Engineer: How does a nanobody grip a surface that mixes greasy side chains, exposed backbone and positive charges? That is the problem at this site on large ribosomal subunit protein mL53 from Dothideomycetes.

The target is: MLTKYITTVTTSFSPFNPRSGKTARTFLAMLPPNARADGMTIDVKLLPRAQMNLPATLGLKFKDGKELKLDLEKLKIREIQNEVDRHSRTLKRKEDLTGN

The starting nanobody is: EVQLVESGGRLVRTGGSLRLSCAASGDPGSIPLMGWFRQAPGKEREVVAEILILNGVSLHADFVKGRFTISRDNAKNTVYLQMNSLKPEDTAVYYCAADVNTDDGTSYEHWGQGTQVTVSS

In silico complex, binder last:
């Protein structure tokens, strides 16, 4: 998964929800070490047990200002990776062509 | 088998700071997820913070954001909870937990005995 162009990760999930919590944590585990130190904003809202049934959310913001909202209730981790890589590869091609 | 030992809980005044430690021992192989939980008398156990051990990404509950920070020292197989700006409502038994089976992202299999934190007004 190409994470170079991600500037912000926002997610909300409950540790007590076995489906969406697993997907959210799996995505977060794919981020590079020191992501926050290198300037990525990672904002996680851990929902209490009373709110375990609220829909889990994953939001991504890219260097070009593009935002993605990814439905953790419908998407598996591989599908999330594909969505990220679709936009990241577009930004990489633009960077390669313009020398940016 | 993994054993978790918490330390550092004590009485502190409102506005004070405290650092909790949790050392993992036994069969300490790669533990992918560790966390801090707390339970006050008459309340359900609640998540305080979690850390993904391999990449160091920390996750914090909203009620502690800006005040508490989870961290790790992989060389010592230890996680910490730095607690700042403590309030009386932070009074609880704090538990360290580890999840060695990531196939179930909410299943914490190993728990420490707990360390008491008391915050006086």
């Amino acid at each position: 998964m190409l994470t170079k162009y991600i500037t912000t990760v926002t997610t909300s999930f409950s540790p007590f929800n076995p489906r969406s919590g697993k997907t959210a944590r799996t995505f977060l585990a794919m981020l590079p070490p020191n992501a926050r130190a290198d300037g990525m904003t990672i904002d996680v809202k851990l929902l209490p047990r009373a709110q375990m049934n609220l829909p889990a959310t994953l939001g991504l913001k890219f260097k070009d200002g593009k935002e993605l909202k990814l439905d953790l209730e419908k998407l598996k981790i591989r599908e999330i990776q594909n969505e990220v890589d679709r936009h990241s590869r577009t930004l990489k091609r633009k960077e390669d062509l313009t020398g940016n | 088998e993994v054993q978790l030992v918490e330390s550092g809980g004590r009485l502190v005044r409102t506005g004070g700071s405290l650092r909790l430690s949790c050392a993992a021992s036994g069969d300490p192989g790669s533990i992918p997820l560790m966390g801090w939980f707390r339970q006050a008398p008459g309340k359900e156990r609640e998540v305080v913070a979690e850390i993904l051990i391999l990449n160091g990404v920390s996750l914090h509950a909203d009620f502690v954001k800006g005040r508490f920070t989870i961290s790790r020292d992989n060389a010592k197989n230890t996680v910490y909870l730095q607690m700042n700006s403590l309030k009386p409502e932070d009074t609880a038994v704090y538990y360290c937990a580890a999840d060695v089976n990531t196939d179930d992202g909410t299943s914490y299999e190993h728990w420490g005995q707990g360390t008491q934190v008391t915050v006086s007004s």

Analyst: Its CDR2 lies against a target helix and the neighbouring strands, with framework and CDR3 residues alongside. All structures and outcomes here are computed, with no experimental confirmation. Numbering runs sequentially along each chain, without an antibody scheme. Each candidate is built on the best design so far, called the reference, and compared with it.

Engineer: Take S58Y+L59I+Y108D. In CDR2, S58 has a backbone hydrogen bond to target R36, and L59 rests on target L28, V44 and L46. In CDR3, Y108 grazes target R25. Are candidate and reference predicted to bind about equally?

Analyst: No, the candidate is predicted to bind worse, so the start remains the reference. It has no reliable pose. Branching nearer the backbone at 59 may disturb the packing, but any of the substitutions could be responsible.

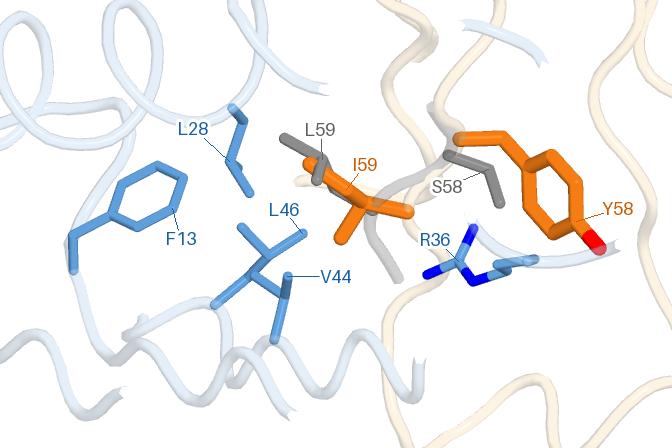
Binder L59I and S58Y near target F13, L28, R36, V44 and L46, with old side chains gray, new ones orange and target residues blue. Here and below, any dashes link polar atoms that lie close in one sampled model; the discussion ignores those that don't recur across predictions.

Engineer: N55 in CDR2 hydrogen bonds to the target backbone at L28, A29 and L31, and leans on A29. Should I worry about N55V?

Analyst: Yes, predicted binding is far worse, and the binder cannot be placed with confidence. Valine's side chain cannot form hydrogen bonds, which probably leaves that backbone without a partner.

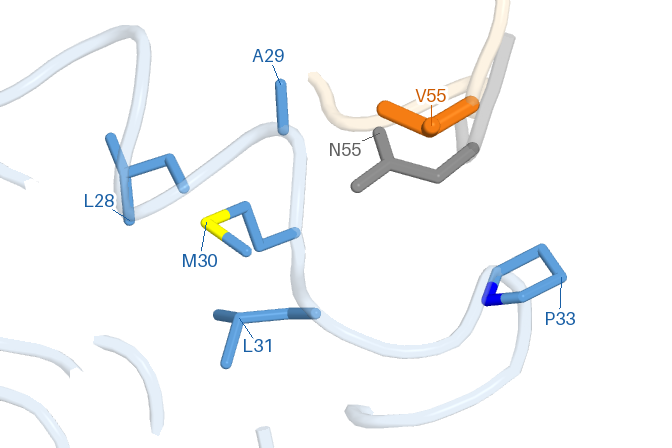
Binder N55V beside target L28, A29, L31 and P33.

Engineer: L33Y+N55D+Y108A replaces that same asparagine, along with CDR1's L33, which sits against target R25, and Y108, which brushes it. True or false: predicted binding changes very little.

Analyst: False, it deteriorates sharply in the prediction, with no dependable pose. Losing the amide at 55 is a plausible cause, though this combination cannot isolate it.

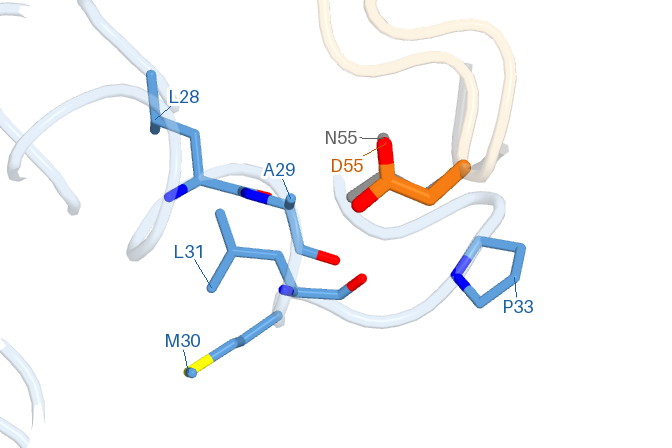
Binder N55D, overlaid on the reference pose, near target L28, A29 and L31.

Engineer: E50 in CDR2 packs against target P15 and forms a salt bridge with target R25. How does E50A compare with the reference?

Analyst: It is predicted to bind worse, and its placement is uncertain. Alanine removes both charge and reach, so the cost may come from an unfilled space beside P15.

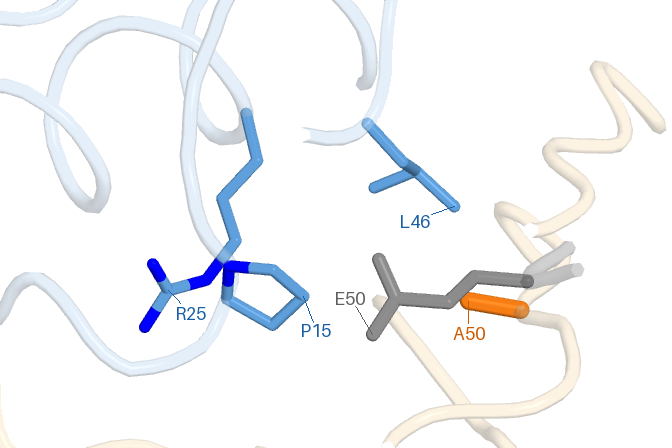
Binder E50A with target P15, R25 and L46.

Engineer: D104 in CDR3 makes no lasting contact with the target. Suppose I claim that D104S and the reference bind about equally in the model.

Analyst: That is false: the candidate is predicted to bind better, and it becomes the reference. Serine makes no lasting contact either, so the contacts do not explain the gain. An effect on the loop's preferred shape is one possibility.

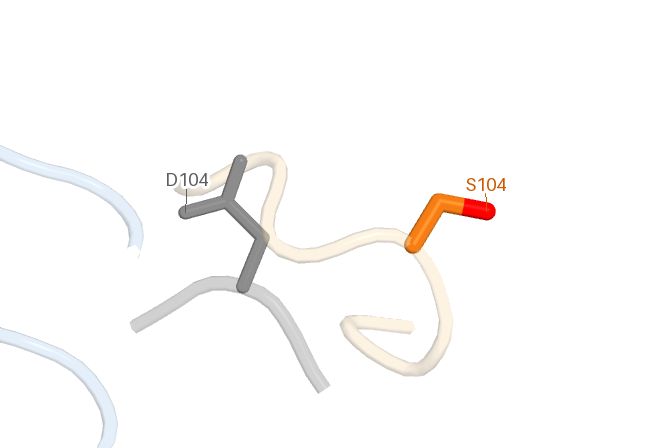
Binder D104S, with the earlier binder overlaid on the new pose and no target residue close enough to draw.

Engineer: V57A+L59D+S107K replaces the leucine lying on target L28, V44 and L46. CDR2's V57 only skims target L28 and R36, and CDR3's S107 skims target P15, P18 and R25. Might this wreck binding?

Analyst: Yes, binding is predicted to worsen greatly, and no trustworthy pose emerges. Burying aspartate's charge against a hydrophobic patch is the likeliest penalty, although the other substitutions may contribute.

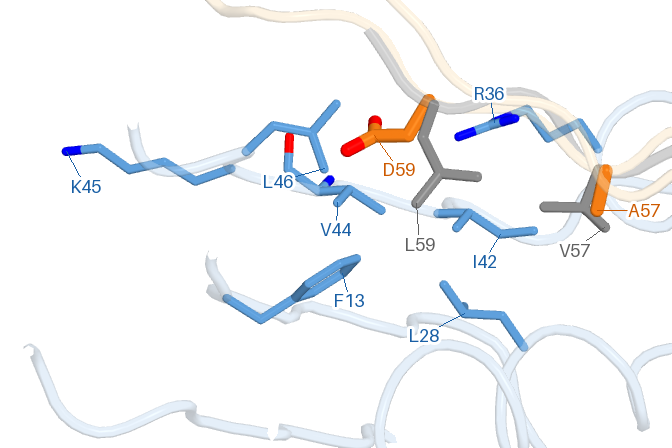
Binder L59D and V57A, overlaid on the reference pose, near target L28, R36, V44 and L46.

Engineer: N55D alone keeps the shape of the side chain that bonds to the target backbone at L28, A29 and L31. Is it true that little changes?

Analyst: No, computed binding falls steeply, and the pose is unresolved. Asparagine's amide can donate hydrogen bonds to backbone carbonyls, which are often exposed where a helix ends. Aspartate cannot, and its charge probably repels them.

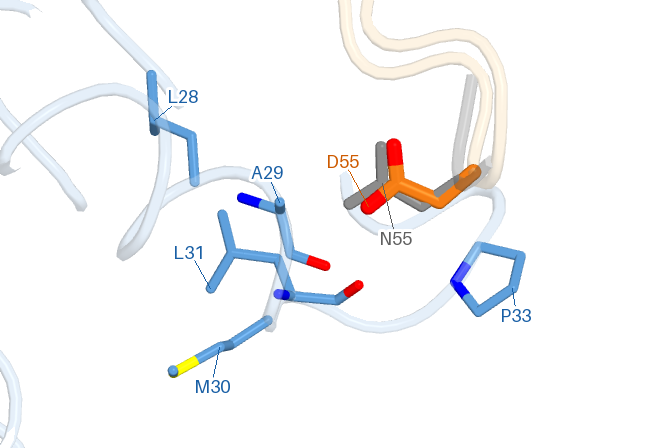
Binder N55D, overlaid on the reference pose, beside target L28, A29, M30 and L31.

Engineer: In the current reference, CDR3's T102 makes a backbone hydrogen bond to target K22. Where does T102Y leave binding?

Analyst: Comparable, by prediction, so the reference stays. The tyrosine lightly touches target K22, R25, T26 and A29, and the hydrogen bond is no longer seen. Such glancing contacts apparently bring no net benefit.

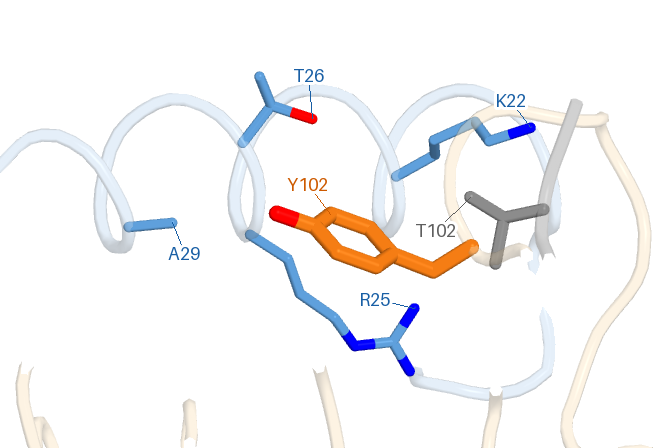
Binder T102Y with target K22, R25, T26 and A29.

Engineer: N55L puts a similarly sized side chain in place of the amide bonded to the target backbone. Would a claim of about equal binding hold?

Analyst: No, the candidate is expected to bind far worse, and it has no convincing pose. Leucine offers bulk without a hydrogen bond donor, which suggests that filling this space is insufficient.

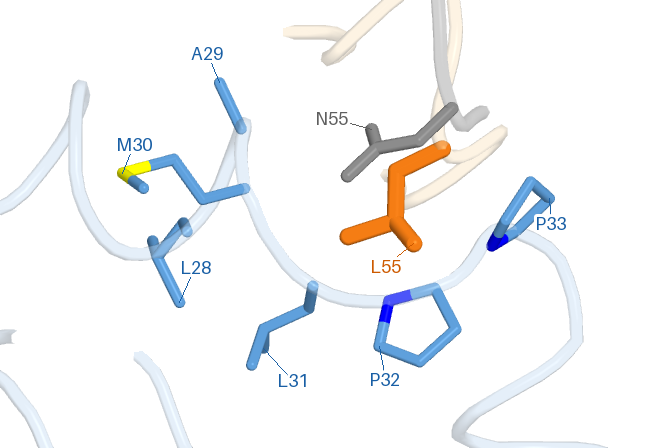
Binder N55L near target L28, A29, L31, P32 and P33.

Engineer: E50Y+T102S changes the glutamate touching target P15 and R25, and the threonine whose backbone bonds to target K22. Is there cause for concern?

Analyst: Yes, predicted binding is much worse, with no reliable geometry to inspect. A rigid aromatic ring may be too bulky at 50, but its effect cannot be separated from that of T102S.

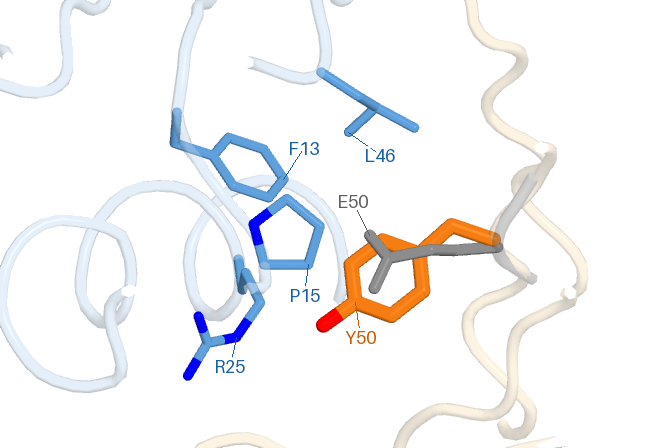
Binder E50Y among target F13, P15, R25 and L46.

Engineer: E50M also replaces the side chain that meets target P15 and pairs with target R25. True or false: binding hardly changes.

Analyst: True, as predicted, and the reference keeps E50. Methionine gives up the salt bridge but packs against target P15 and L46. Together with the alanine result, this suggests that a fairly long, flexible side chain suits the position, and that extra packing can stand in for charge pairing.

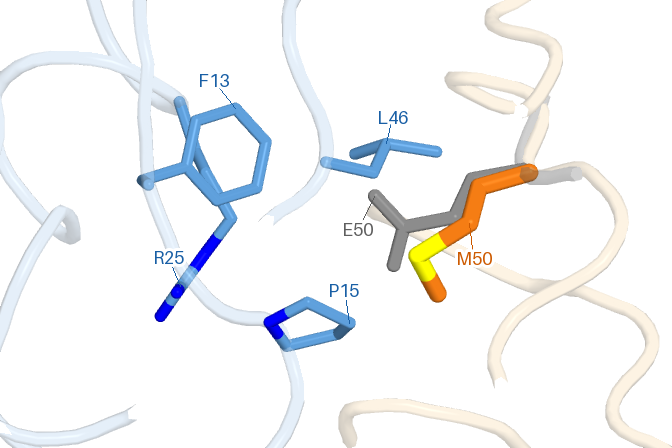
Binder E50M among target F13, P15, R25 and L46.

Engineer: L52 in CDR2 rests on target L28 and A29, while S104 has no consistent partner. How does L52F+S104R compare?

Analyst: It is predicted to bind better and becomes the reference. F52 keeps those contacts and adds target R25, while R104 still has no steady partner. An aromatic ring can lie well along an arginine, making F52 a plausible contributor, but neither substitution is tested alone.

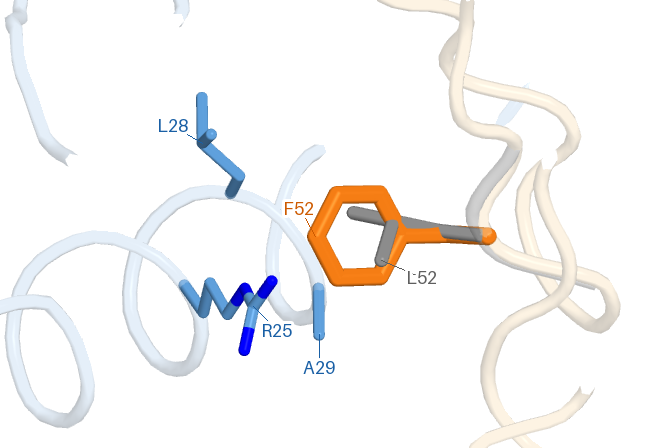
Binder L52F beside target R25, L28 and A29.

Engineer: L59W enlarges the side chain sitting on target L28, V44 and L46. Is it fair to claim about equal binding?

Analyst: No, modelled binding is worse, so leucine stays. Tryptophan keeps those neighbours and reaches target F13 and R25. Binder K65 also gains a salt bridge to target D43 and a hydrogen bond to the backbone of target V44, while binder E50 loses its packing against target P15. The large ring may shift the binder into a poorer overall fit despite the added contacts.

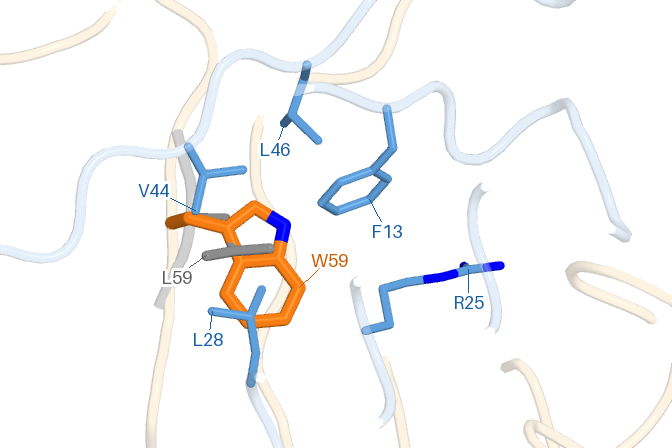
Binder L59W with target F13, R25, L28, V44 and L46.

Engineer: N55 now rests against target P33 as well as A29, and retains its bonds to the target backbone. Should N55M worry me?

Analyst: Yes, binding is predicted to drop severely. Methionine packs against target L28, L31 and I42, but the hydrogen bonds vanish. Binder V57 gains packing against target R36, while binder V47 loses target L46, and the backbone bonds from binder S58 to target R36 and binder D103 to target K22 disappear. The asparagine thus seems to help position the wider interface.

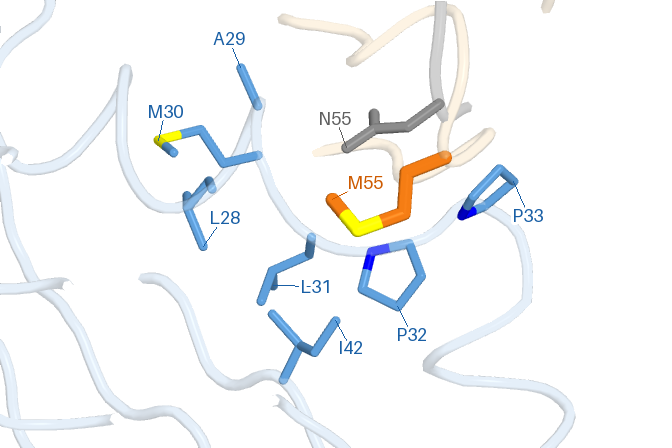
Binder N55M near target L28, A29, L31, P33 and I42.

Engineer: S107 in CDR3 now just grazes target P18. True or false: S107N makes very little difference.

Analyst: True, predicted binding is about the same, and the reference is unchanged. Asparagine only brushes target F16 and P18, as one might expect at the rim of an interface.

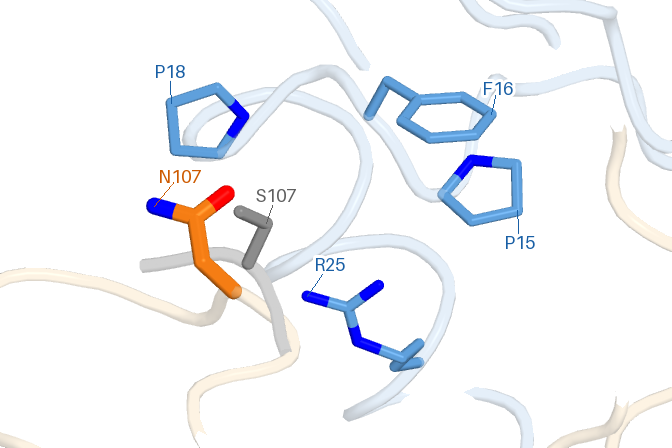
Binder S107N with target P15, F16, P18 and R25.

Engineer: Consider F52E+V57W+T102D. F52 lies on target R25, L28 and A29. V57 skims target L28, L31, R36 and I42, and T102 now only skims target K22. How does this candidate fare?

Analyst: It is predicted to bind far worse than the reference, with no credible pose. Glutamate may be a poor partner for the nonpolar L28 and A29, and tryptophan may crowd CDR2, but the individual costs are unknown.

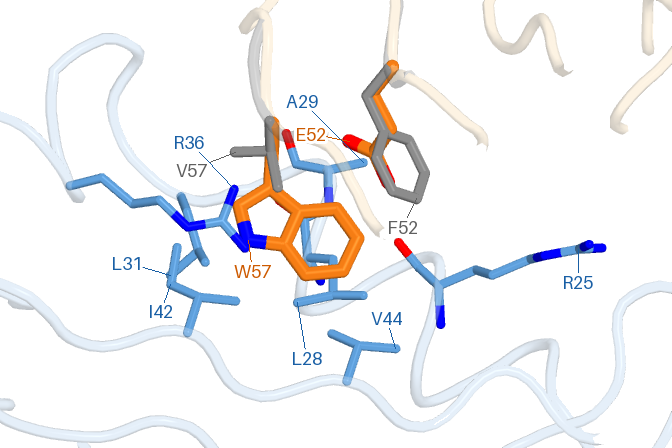
Binder V57W and F52E, overlaid on the reference pose, near target R25, L28, A29, R36 and I42.

Engineer: Here is N55D with F52 and R104 present, again replacing the amide bonded to the target backbone at L28, A29 and L31. Do candidate and reference bind about equally in this setting?

Analyst: No, predicted binding is again far worse, and the placement is uncertain. The substitutions elsewhere apparently cannot make up for the missing donor.

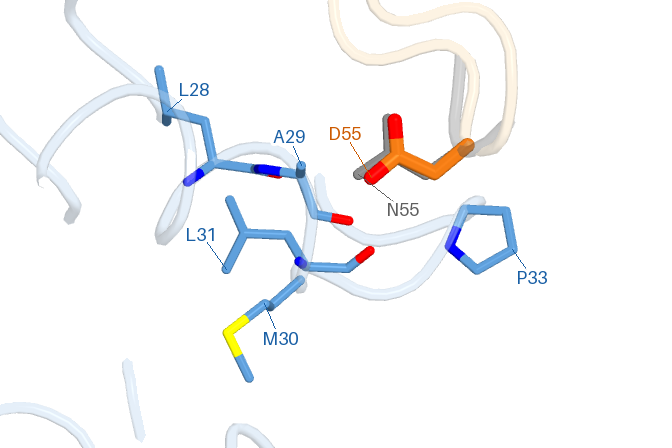
Binder N55D, overlaid on the reference pose, with target L28, A29, L31 and P33.

Engineer: D99I+R104Y+G105A falls entirely within CDR3. D99 and R104 have no persistent target contacts, and G105 grazes target P18. Should I fear for binding?

Analyst: No, binding is predicted to improve, and this becomes the reference. Y104 lies against target R25, T26 and A29, A105 meets target K22, and I99 brushes target R25. Binder L59 gains target F13, while binder D103 loses its backbone bond to K22. The loop probably benefits from packing along the helix, though no single substitution can take the credit.

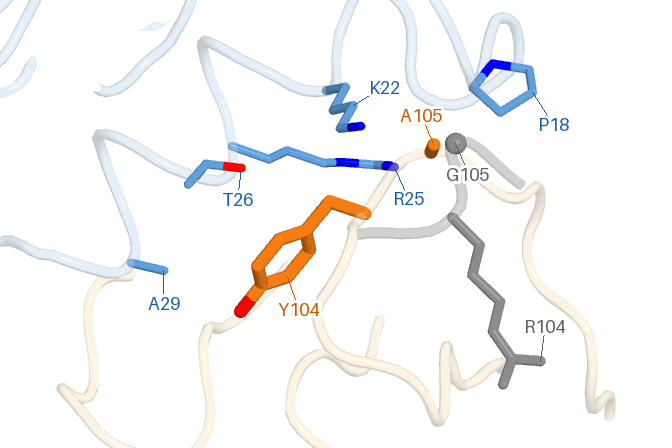
Binder R104Y and G105A, with the earlier binder overlaid on the new pose, near target P18, K22, R25, T26 and A29.

Engineer: Which design ranks highest overall?

Analyst: That one, which carries L52F+D99I+D104Y+G105A relative to the start. It is predicted to bind far better than the start, and its interface is modelled with confidence.

Its sequence is: EVQLVESGGRLVRTGGSLRLSCAASGDPGSIPLMGWFRQAPGKEREVVAEIFILNGVSLHADFVKGRFTISRDNAKNTVYLQMNSLKPEDTAVYYCAAIVNTDYATSYEHWGQGTQVTVSS

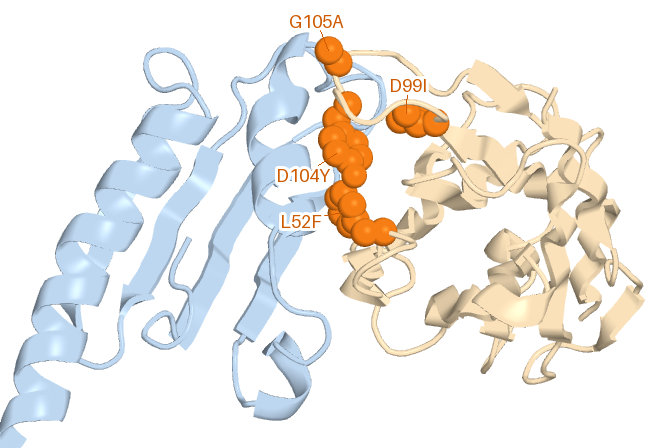
The whole final complex, with the target pale blue, the binder pale orange and side chains that differ from the start as orange spheres.

Engineer: What does this target want from a binder?

Analyst: Above all, the predictions favor asparagine at binder position 55, hydrogen bonding to the target backbone at the end of the helix. They favor leucine at 59 for the hydrophobic patch of target F13, L28, V44 and L46, and glutamate or methionine at 50 beside target P15. Aromatic residues at 52 and 104 cover the helix around target R25 and A29, although they, like binder I99 and A105, are supported only in combinations.

Around this core, binder L33 meets target R25, binder F37 and V47 cover target F16, and binder E44 and D62 pair with target R49 and K45, respectively. None of those positions is tested alone.

The predictions argue against acidic or hydrophobic replacements at 55, alanine at 50 and tryptophan at 59. Less directly, they disfavor negative charge at 52 or 59 and tyrosine at 50. Added contacts appear useful only when the backbone hydrogen bonds from N55 and the close fit around them are preserved.